# Nanobody mutations at the interface with a Mammaliicoccus sciuri DUF4313 protein

## The starting complex

The starting design is a 116-residue nanobody whose CDR2 lies along an acidic helix of the target, a DUF4313 domain-containing protein from Mammaliicoccus sciuri. All structures and binding outcomes here come from computation, not from measurement.

Target sequence: MLKVKFMNNEFELVKAKYNNGRLAILLAEEMDGMKMIAESISVNIPEARFFREMSGEDCENDCFVDHVDGFEYDEVIEWLLENDLIEPLKHFQAFGFAKSGFNNYIAVRFKEDKLKLMEDY

Starting nanobody: QVQLQESGGGLVQAGGSLRLSCVASGRPIESDDNVWFRQAPGKERKFVAAILRKYTDYAESVKGRFTISRDNAKNTVHLQMNSLKPEDTAVYYCHSFDFSSAEHYWGKGTQVTVSS

Structure prediction before any mutation:
Amino acid sequence: MLKVKFMNNEFELVKAKYNNGRLAILLAEEMDGMKMIAESISVNIPEARFFREMSGEDCENDCFVDHVDGFEYDEVIEWLLENDLIEPLKHFQAFGFAKSGFNNYIAVRFKEDKLKLMEDY
Amino acid sequence: QVQLQESGGGLVQAGGSLRLSCVASGRPIESDDNVWFRQAPGKERKFVAAILRKYTDYAESVKGRFTISRDNAKNTVHLQMNSLKPEDTAVYYCHSFDFSSAEHYWGKGTQVTVSS
Repeated sequence: MLKVKFMNNEFELVKAKYNNGRLAILLAEEMDGMKMIAESISVNIPEARFFREMSGEDCENDCFVDHVDGFEYDEVIEWLLENDLIEPLKHFQAFGFAKSGFNNYIAVRFKEDKLKLMEDY
Repeated sequence: QVQLQESGGGLVQAGGSLRLSCVASGRPIESDDNVWFRQAPGKERKFVAAILRKYTDYAESVKGRFTISRDNAKNTVHLQMNSLKPEDTAVYYCHSFDFSSAEHYWGKGTQVTVSS
């Protein structure tokens, strides 16, 4: 179980897979003994590819970061880094870029040791 | 047009200090991932330090000696370099990554030379 504080609220991070097999990262909270999804950190953009996917690398730990209502996009990215959840961006690389609708998205790579702490949803 | 301009490089003796500045123009960089890289002659460009909002990260070789900071009012990123060593000799590059557009911006670099 991986518990986190997101924007002053406590959640559990859980992992899942979208229908296309891509990683989903979700914030869950317990309500009346049930685990309920409060927010999605990830978004599925099936038409977009990860940068390293084009060179034949494994991207199972990559996902596009969603826009979360009420928060700036860079705040969500900072939160991921502060909690040591994703690989650092120190080579000036997101792990992908996508446009979908009226928004732009970047991809990040989640750390394997953190993913192992997340329960499946 | 977005431009990044580095300054503050120069020649310094080992054990000395320098403060690099990177002034951005054309857009605010306060929401960007701001990074310092360095490149020694004949070597690949290497990560030095990054700042995103209040989050900072450092290459292991500079931890405890270098400090990255940002002055949002002046749209400027700084790199304070203390306890300088000859192996810190390189051209230092300022870089800014805009998450909303996936655009990369680079400065032209400033030379830092540390003599023994």

Residues are numbered sequentially along each chain, not by an antibody scheme. Binder residues 52 to 55 follow the target helix from D74 to E82, and S31 in CDR1 touches D74. CDR3 reaches target Y73, I77 and L89 and the strand residues F97, N104 and I106. Framework residues and the base of CDR3 cover target K90, H91 and F92. Each mutant is made from and compared with the parent, the best design up to that point.

## The acidic helix and the L89–F92 region

The first mutant is S31A/L52F. Binder S31 contacts target D74, and L52 rests against I77 and E78. Predicted affinity decreases sharply, and no reliable complex emerges. A phenyl ring may be too bulky against the helix, but its effect cannot be separated from the loss of the serine hydroxyl.

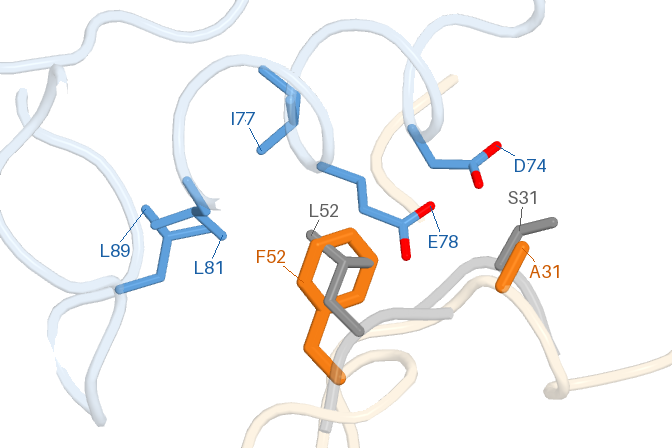
S31A/L52F near target D74, I77 and E78, with old side chains in gray, new ones in orange and target residues in blue. The close-ups each come from a single predicted structure, whose polar contacts are dashed; the text goes by what most predictions agree on, which may be fewer bonds.

F99L changes a CDR3 residue that lies among target Y73, I77, L89 and I106. Predicted affinity is essentially unchanged, and the parent is retained. Leucine touches D74 and I77, while binder F37 loses contact with target F92. The site apparently tolerates a smaller hydrophobic group.

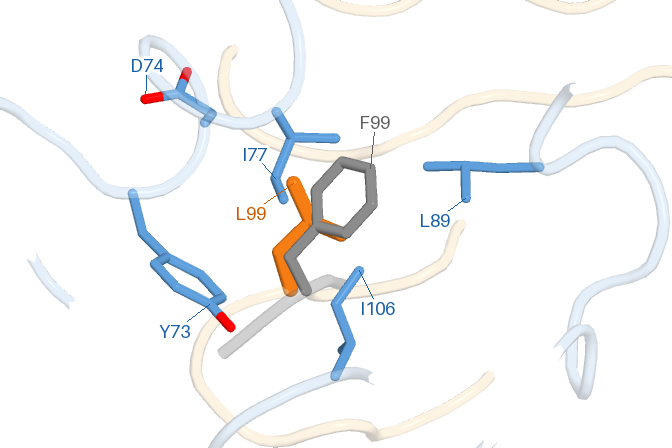
F99L beside target Y73, D74, I77, L89 and I106.

D33E lengthens a CDR1 side chain that only grazes target L89. The mutant is expected to bind about as well as the parent and is not adopted. Glutamate makes fuller contact with L89, but a carboxylate probably gains little from a nonpolar neighbor.

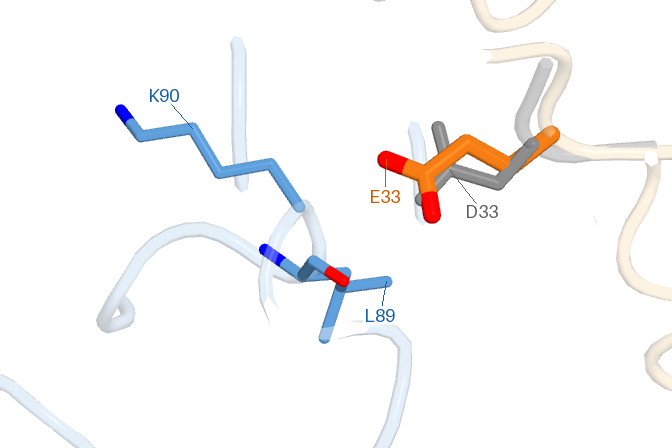
D33E next to target L89 and K90.

H95F replaces a binder histidine that leans on target F92. Predicted affinity holds steady, so histidine stays. Phenylalanine also meets F92, while binder H104 loses its contact there. Either ring seems adequate.

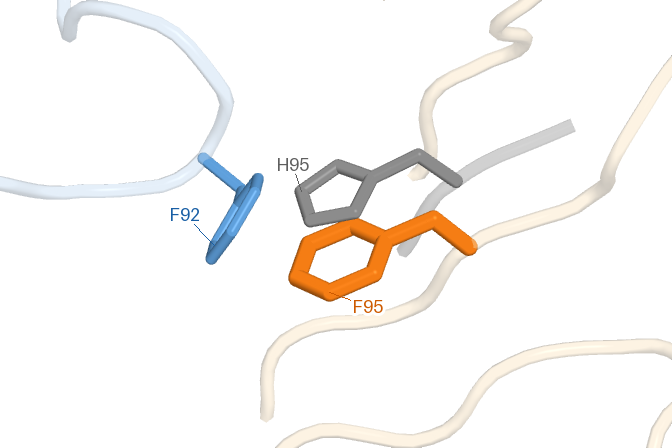
H95F with target F92.

## CDR1 and the start of the helix

S31R/D57E alters the serine touching target D74 and a CDR2 aspartate that brushes P88 and K90. This mutant is expected to be a stronger binder and becomes the parent. R31 contacts D74 and forms a salt bridge with E72, and E57 settles against P88. Binder F37, H95 and W106 all lose contact with target F92. Charge pairing and the longer reach of glutamate are both plausible contributors, and the double mutant does not distinguish them.

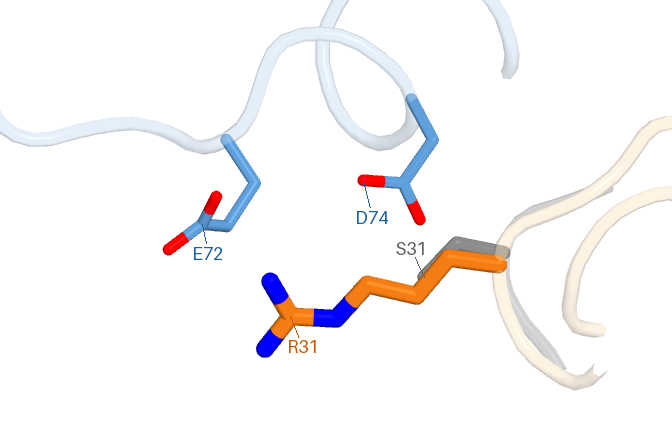
S31R beside target E72 and D74.

R31G removes the side chain that contacts target D74 and pairs with E72. Predicted affinity decreases, and R31 is kept. Glycine has only marginal contact with D74. In CDR3, binder F97 also separates from target I106, and binder A102 from target F97. The result suggests that arginine is useful beside these acids, although glycine may also loosen the loop.

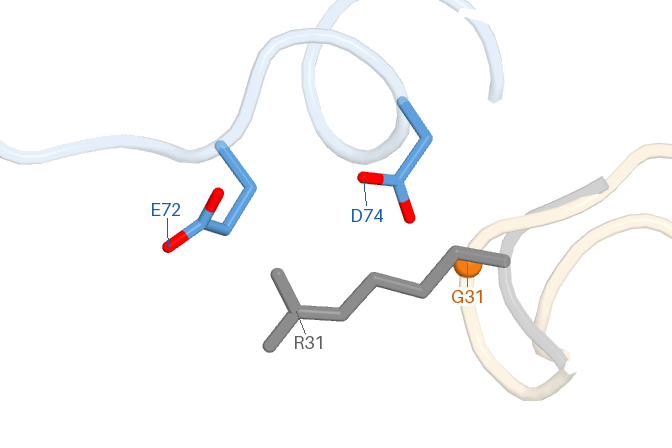
R31G near target E72 and D74.

## CDR3 and the target strands

A102L enlarges a CDR3 residue that touches target F97. Predicted affinity increases, and the mutation is carried forward. Leucine keeps the F97 contact and extends to N104, probably covering strand surface that a methyl group leaves exposed.

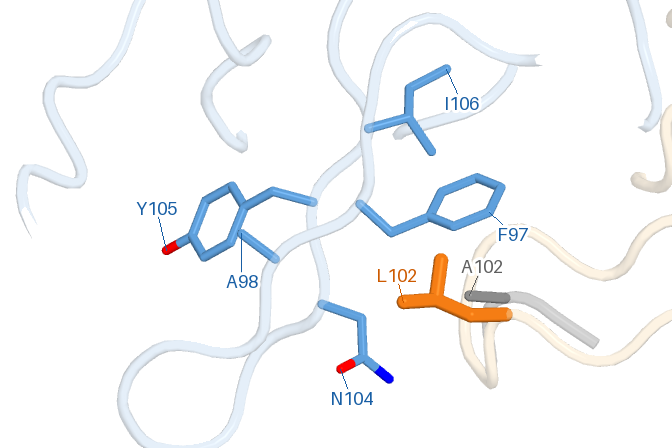
A102L with target F97, A98 and N104 to I106.

## CDR2 along the helix

Y55K replaces a binder tyrosine that lies against target L81 and E82 and makes a backbone hydrogen bond to E78. The mutant is expected to be a much weaker binder and yields no dependable binding mode. Although lysine complements the nearby acids in charge, it probably cannot stand in for a flat ring against the helix.

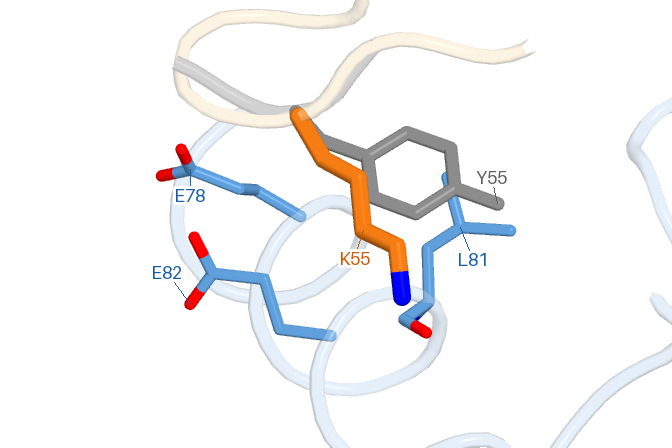
Y55K laid onto the parent's pose, near target E78, L81 and E82.

In R53V/S100G, the outgoing arginine forms salt bridges with target D74, E75 and E78, and the serine makes a backbone hydrogen bond to N104. Predicted affinity falls steeply, with no credible placement on the target. Losing the charge that faces the acidic cluster is a likely cause, but added flexibility in CDR3 could contribute.

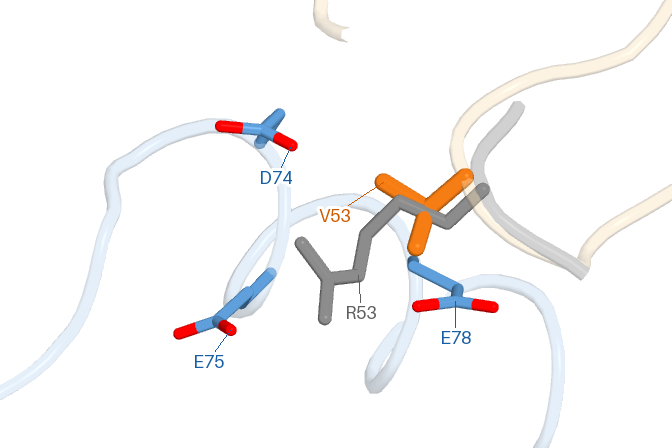
R53V near target D74, E75 and E78.

## Position 33 of CDR1

D33L replaces an aspartate that, in the current parent, hydrogen bonds to target H91. The mutant is expected to be a much stronger binder and is the new parent. Leucine nestles against target L89 and F92. Binder A50 and Y55 gain contact with L89, and F47 shifts from H91 to K90, while V35 also leaves H91. Because glutamate made no difference earlier, the gain probably comes from replacing a charge with a hydrophobic group at this nonpolar patch, which seems to outweigh the lost hydrogen bond.

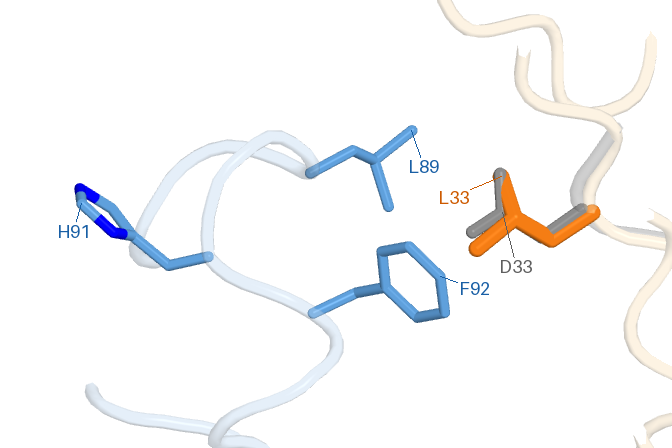
D33L among target L89, H91 and F92.

## CDR2 and CDR3 across the helix and strands

L52D/S100V changes the leucine resting on target I77 and E78 and the serine with a backbone hydrogen bond to N104. Predicted affinity decreases greatly, and the complex can no longer be modelled with confidence. Aspartate would put a negative charge beside E78 and remove nonpolar cover from I77. A branched valine could also distort CDR3, so the cause remains unassigned.

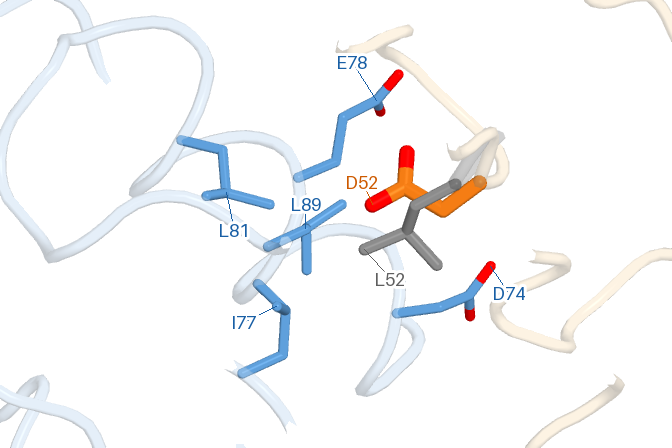
L52D laid onto the parent's pose, near target D74, I77, E78 and L81.

F99Y adds a hydroxyl to a ring that now contacts target Y73, D74 and I106. Predicted affinity stays about level, and F99 remains. Tyrosine touches Y73, I77 and I106. Binder H104 gains contact with target F92 and Q93, while L102 loses target K99. As with leucine, the contacts rearrange without evident benefit.

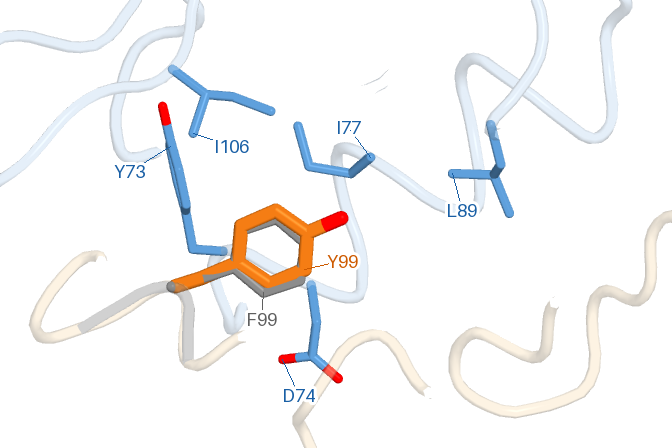
F99Y beside target Y73, D74, I77, L89 and I106.

Y55H exchanges the ring that lies on target L81, E82 and L89, at a position with a backbone hydrogen bond to E78. The mutant is expected to be a comparable binder and is not carried forward. Histidine keeps the backbone bond and the helix contacts and adds a hydrogen bond to E82, but no longer reaches L89. The parent's salt bridge from R31 to target D74 and its hydrogen bond from E57 to the K90 backbone also disappear. The contrast with lysine suggests that a ring matters here.

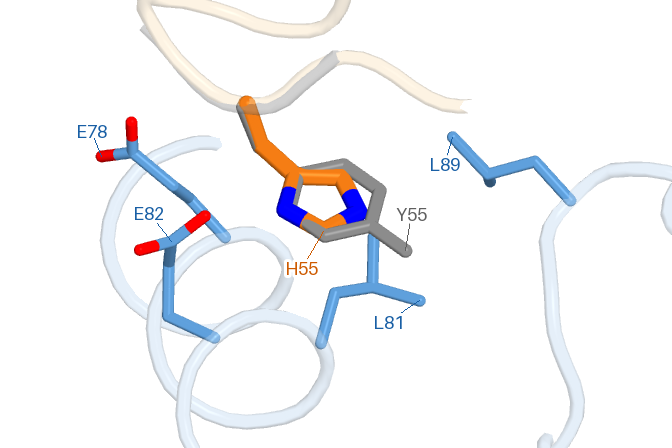
Y55H with target E78, L81, E82 and L89.

R53M/F99R replaces the arginine paired with target D74, E75 and E78 and the phenylalanine against Y73, D74 and I106. A far weaker binder is expected, and no trustworthy pose is found. Methionine cannot form salt bridges, and R99 would bring a charge into a largely hydrophobic site. Either could be responsible, and preserving the binder's net charge is evidently not enough.

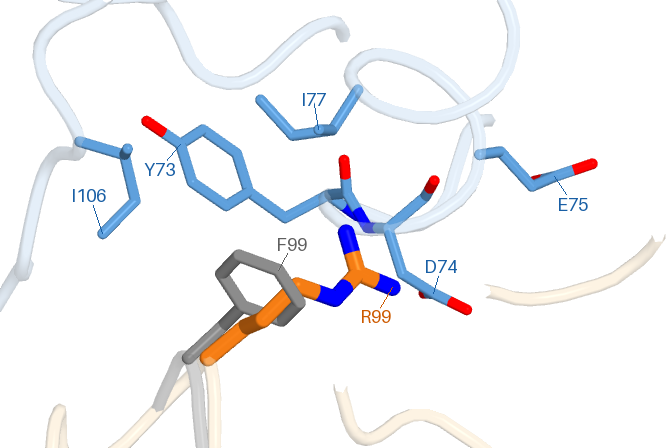
F99R laid onto the parent's pose, near target Y73, D74, E75, I77 and I106.

L102R substitutes the leucine that contacts target F97, K99 and N104. Predicted affinity decreases, so leucine is retained. Arginine still touches F97 and N104 and adds a hydrogen bond to N104, but loses K99, and the salt bridge from R31 to target D74 opens. A positive charge near target K99 may be unfavorable, and leucine probably suits the aromatic surface of F97 better.

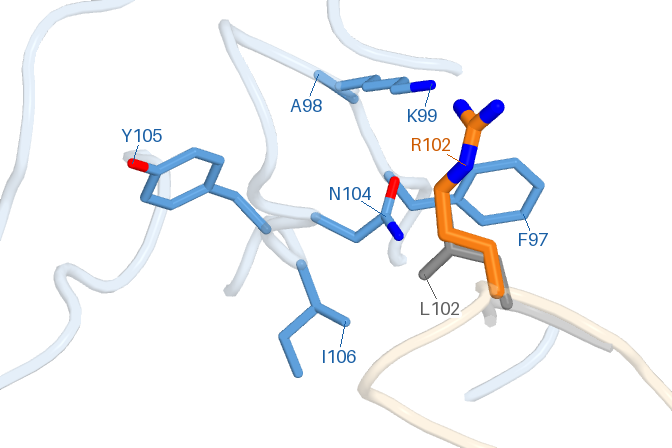
L102R with target F97 to K99 and N104 to I106.

Y55L/F99Y changes the tyrosine on target L81, E82 and L89, with its backbone bond to E78, and the phenylalanine on Y73, D74 and I106. The mutant is expected to be a much weaker binder. L55 touches E78, L81 and E82 but lacks the backbone bond and the L89 contact. Y99 retains only I106, and L102 loses target K99. Since F99Y alone is neutral in this parent, the loss points to Y55L or to its combination with F99Y, again consistent with a preference for a ring at 55.

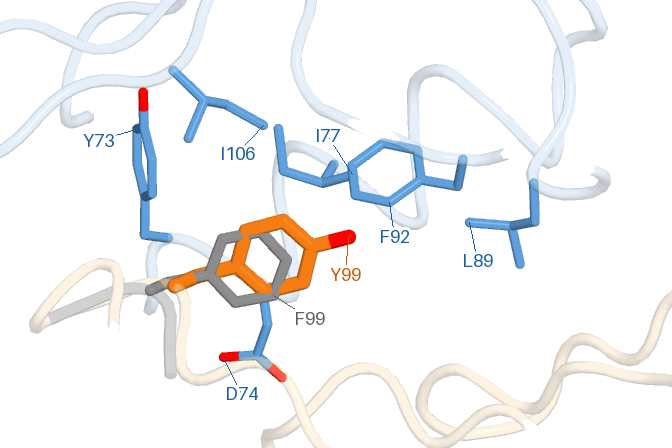
F99Y, from the double mutant, near target Y73, D74, I77 and I106.

## CDR2 and the P88–K90 loop

E57Y replaces a glutamate that lies against target P88 and L89 and hydrogen bonds to the backbone of L89 and K90. Predicted affinity decreases, and the parent stands. Tyrosine keeps the P88 and L89 contacts and the L89 hydrogen bond, but not the bond to K90. Binder A50 and Y55 lose L89, and L33 loses F92, although F99 gains I77 and H104 gains F92. The bulky ring may disturb the packing around target L89.

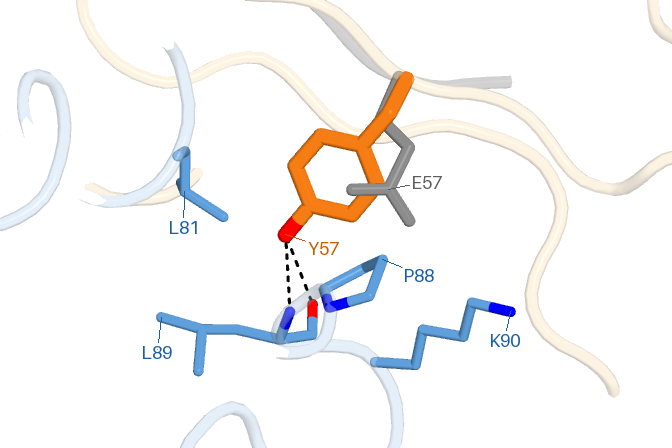
E57Y beside target L81, P88, L89 and K90.

## The resulting interface

The best design overall is S31R/D33L/D57E/A102L. It has a confidently modelled interface and is expected to be a much stronger binder than the starting nanobody.

Final nanobody: QVQLQESGGGLVQAGGSLRLSCVASGRPIERDLNVWFRQAPGKERKFVAAILRKYTEYAESVKGRFTISRDNAKNTVHLQMNSLKPEDTAVYYCHSFDFSSLEHYWGKGTQVTVSS

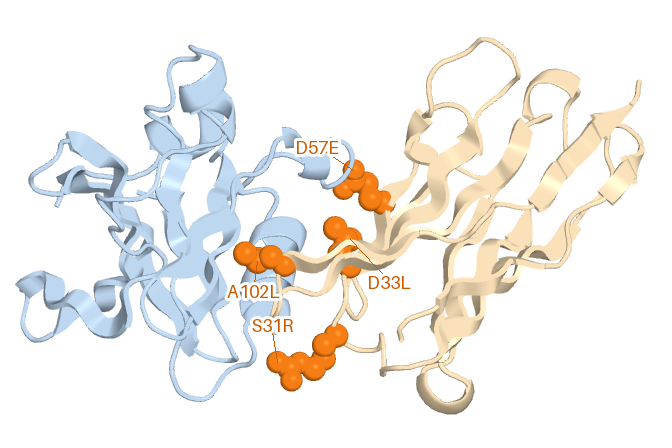
The whole final complex, with the target in pale blue, the binder in pale orange and the side chains that differ from the start as orange spheres.

The predictions favor positive charge facing the target's acidic stretch from E72 to E78, supplied by binder R31 and R53. They favor leucine at 33 against target L89 and F92, the largest single gain, and at 102 against target F97 and N104. Position 55 appears to need a ring, tyrosine or histidine, along target L81 and E82, and glutamate at 57 suits the backbone of the P88–K90 loop. Position 99 accepts phenylalanine, tyrosine or leucine, and position 95 accepts histidine or phenylalanine.

The predictions disfavor glycine at 31, an acid at 33, lysine and probably leucine at 55, tyrosine at 57 and arginine at 102. Every mutant that alters L52, R53 or S100 loses much predicted affinity, but each carries a second mutation, so retaining these residues is a precaution and their individual importance is unresolved. Overall, the modelled interface favors basic side chains at the acids and hydrophobic ones on the neighboring nonpolar patches, and an added hydrogen bond alone does not ensure higher predicted affinity.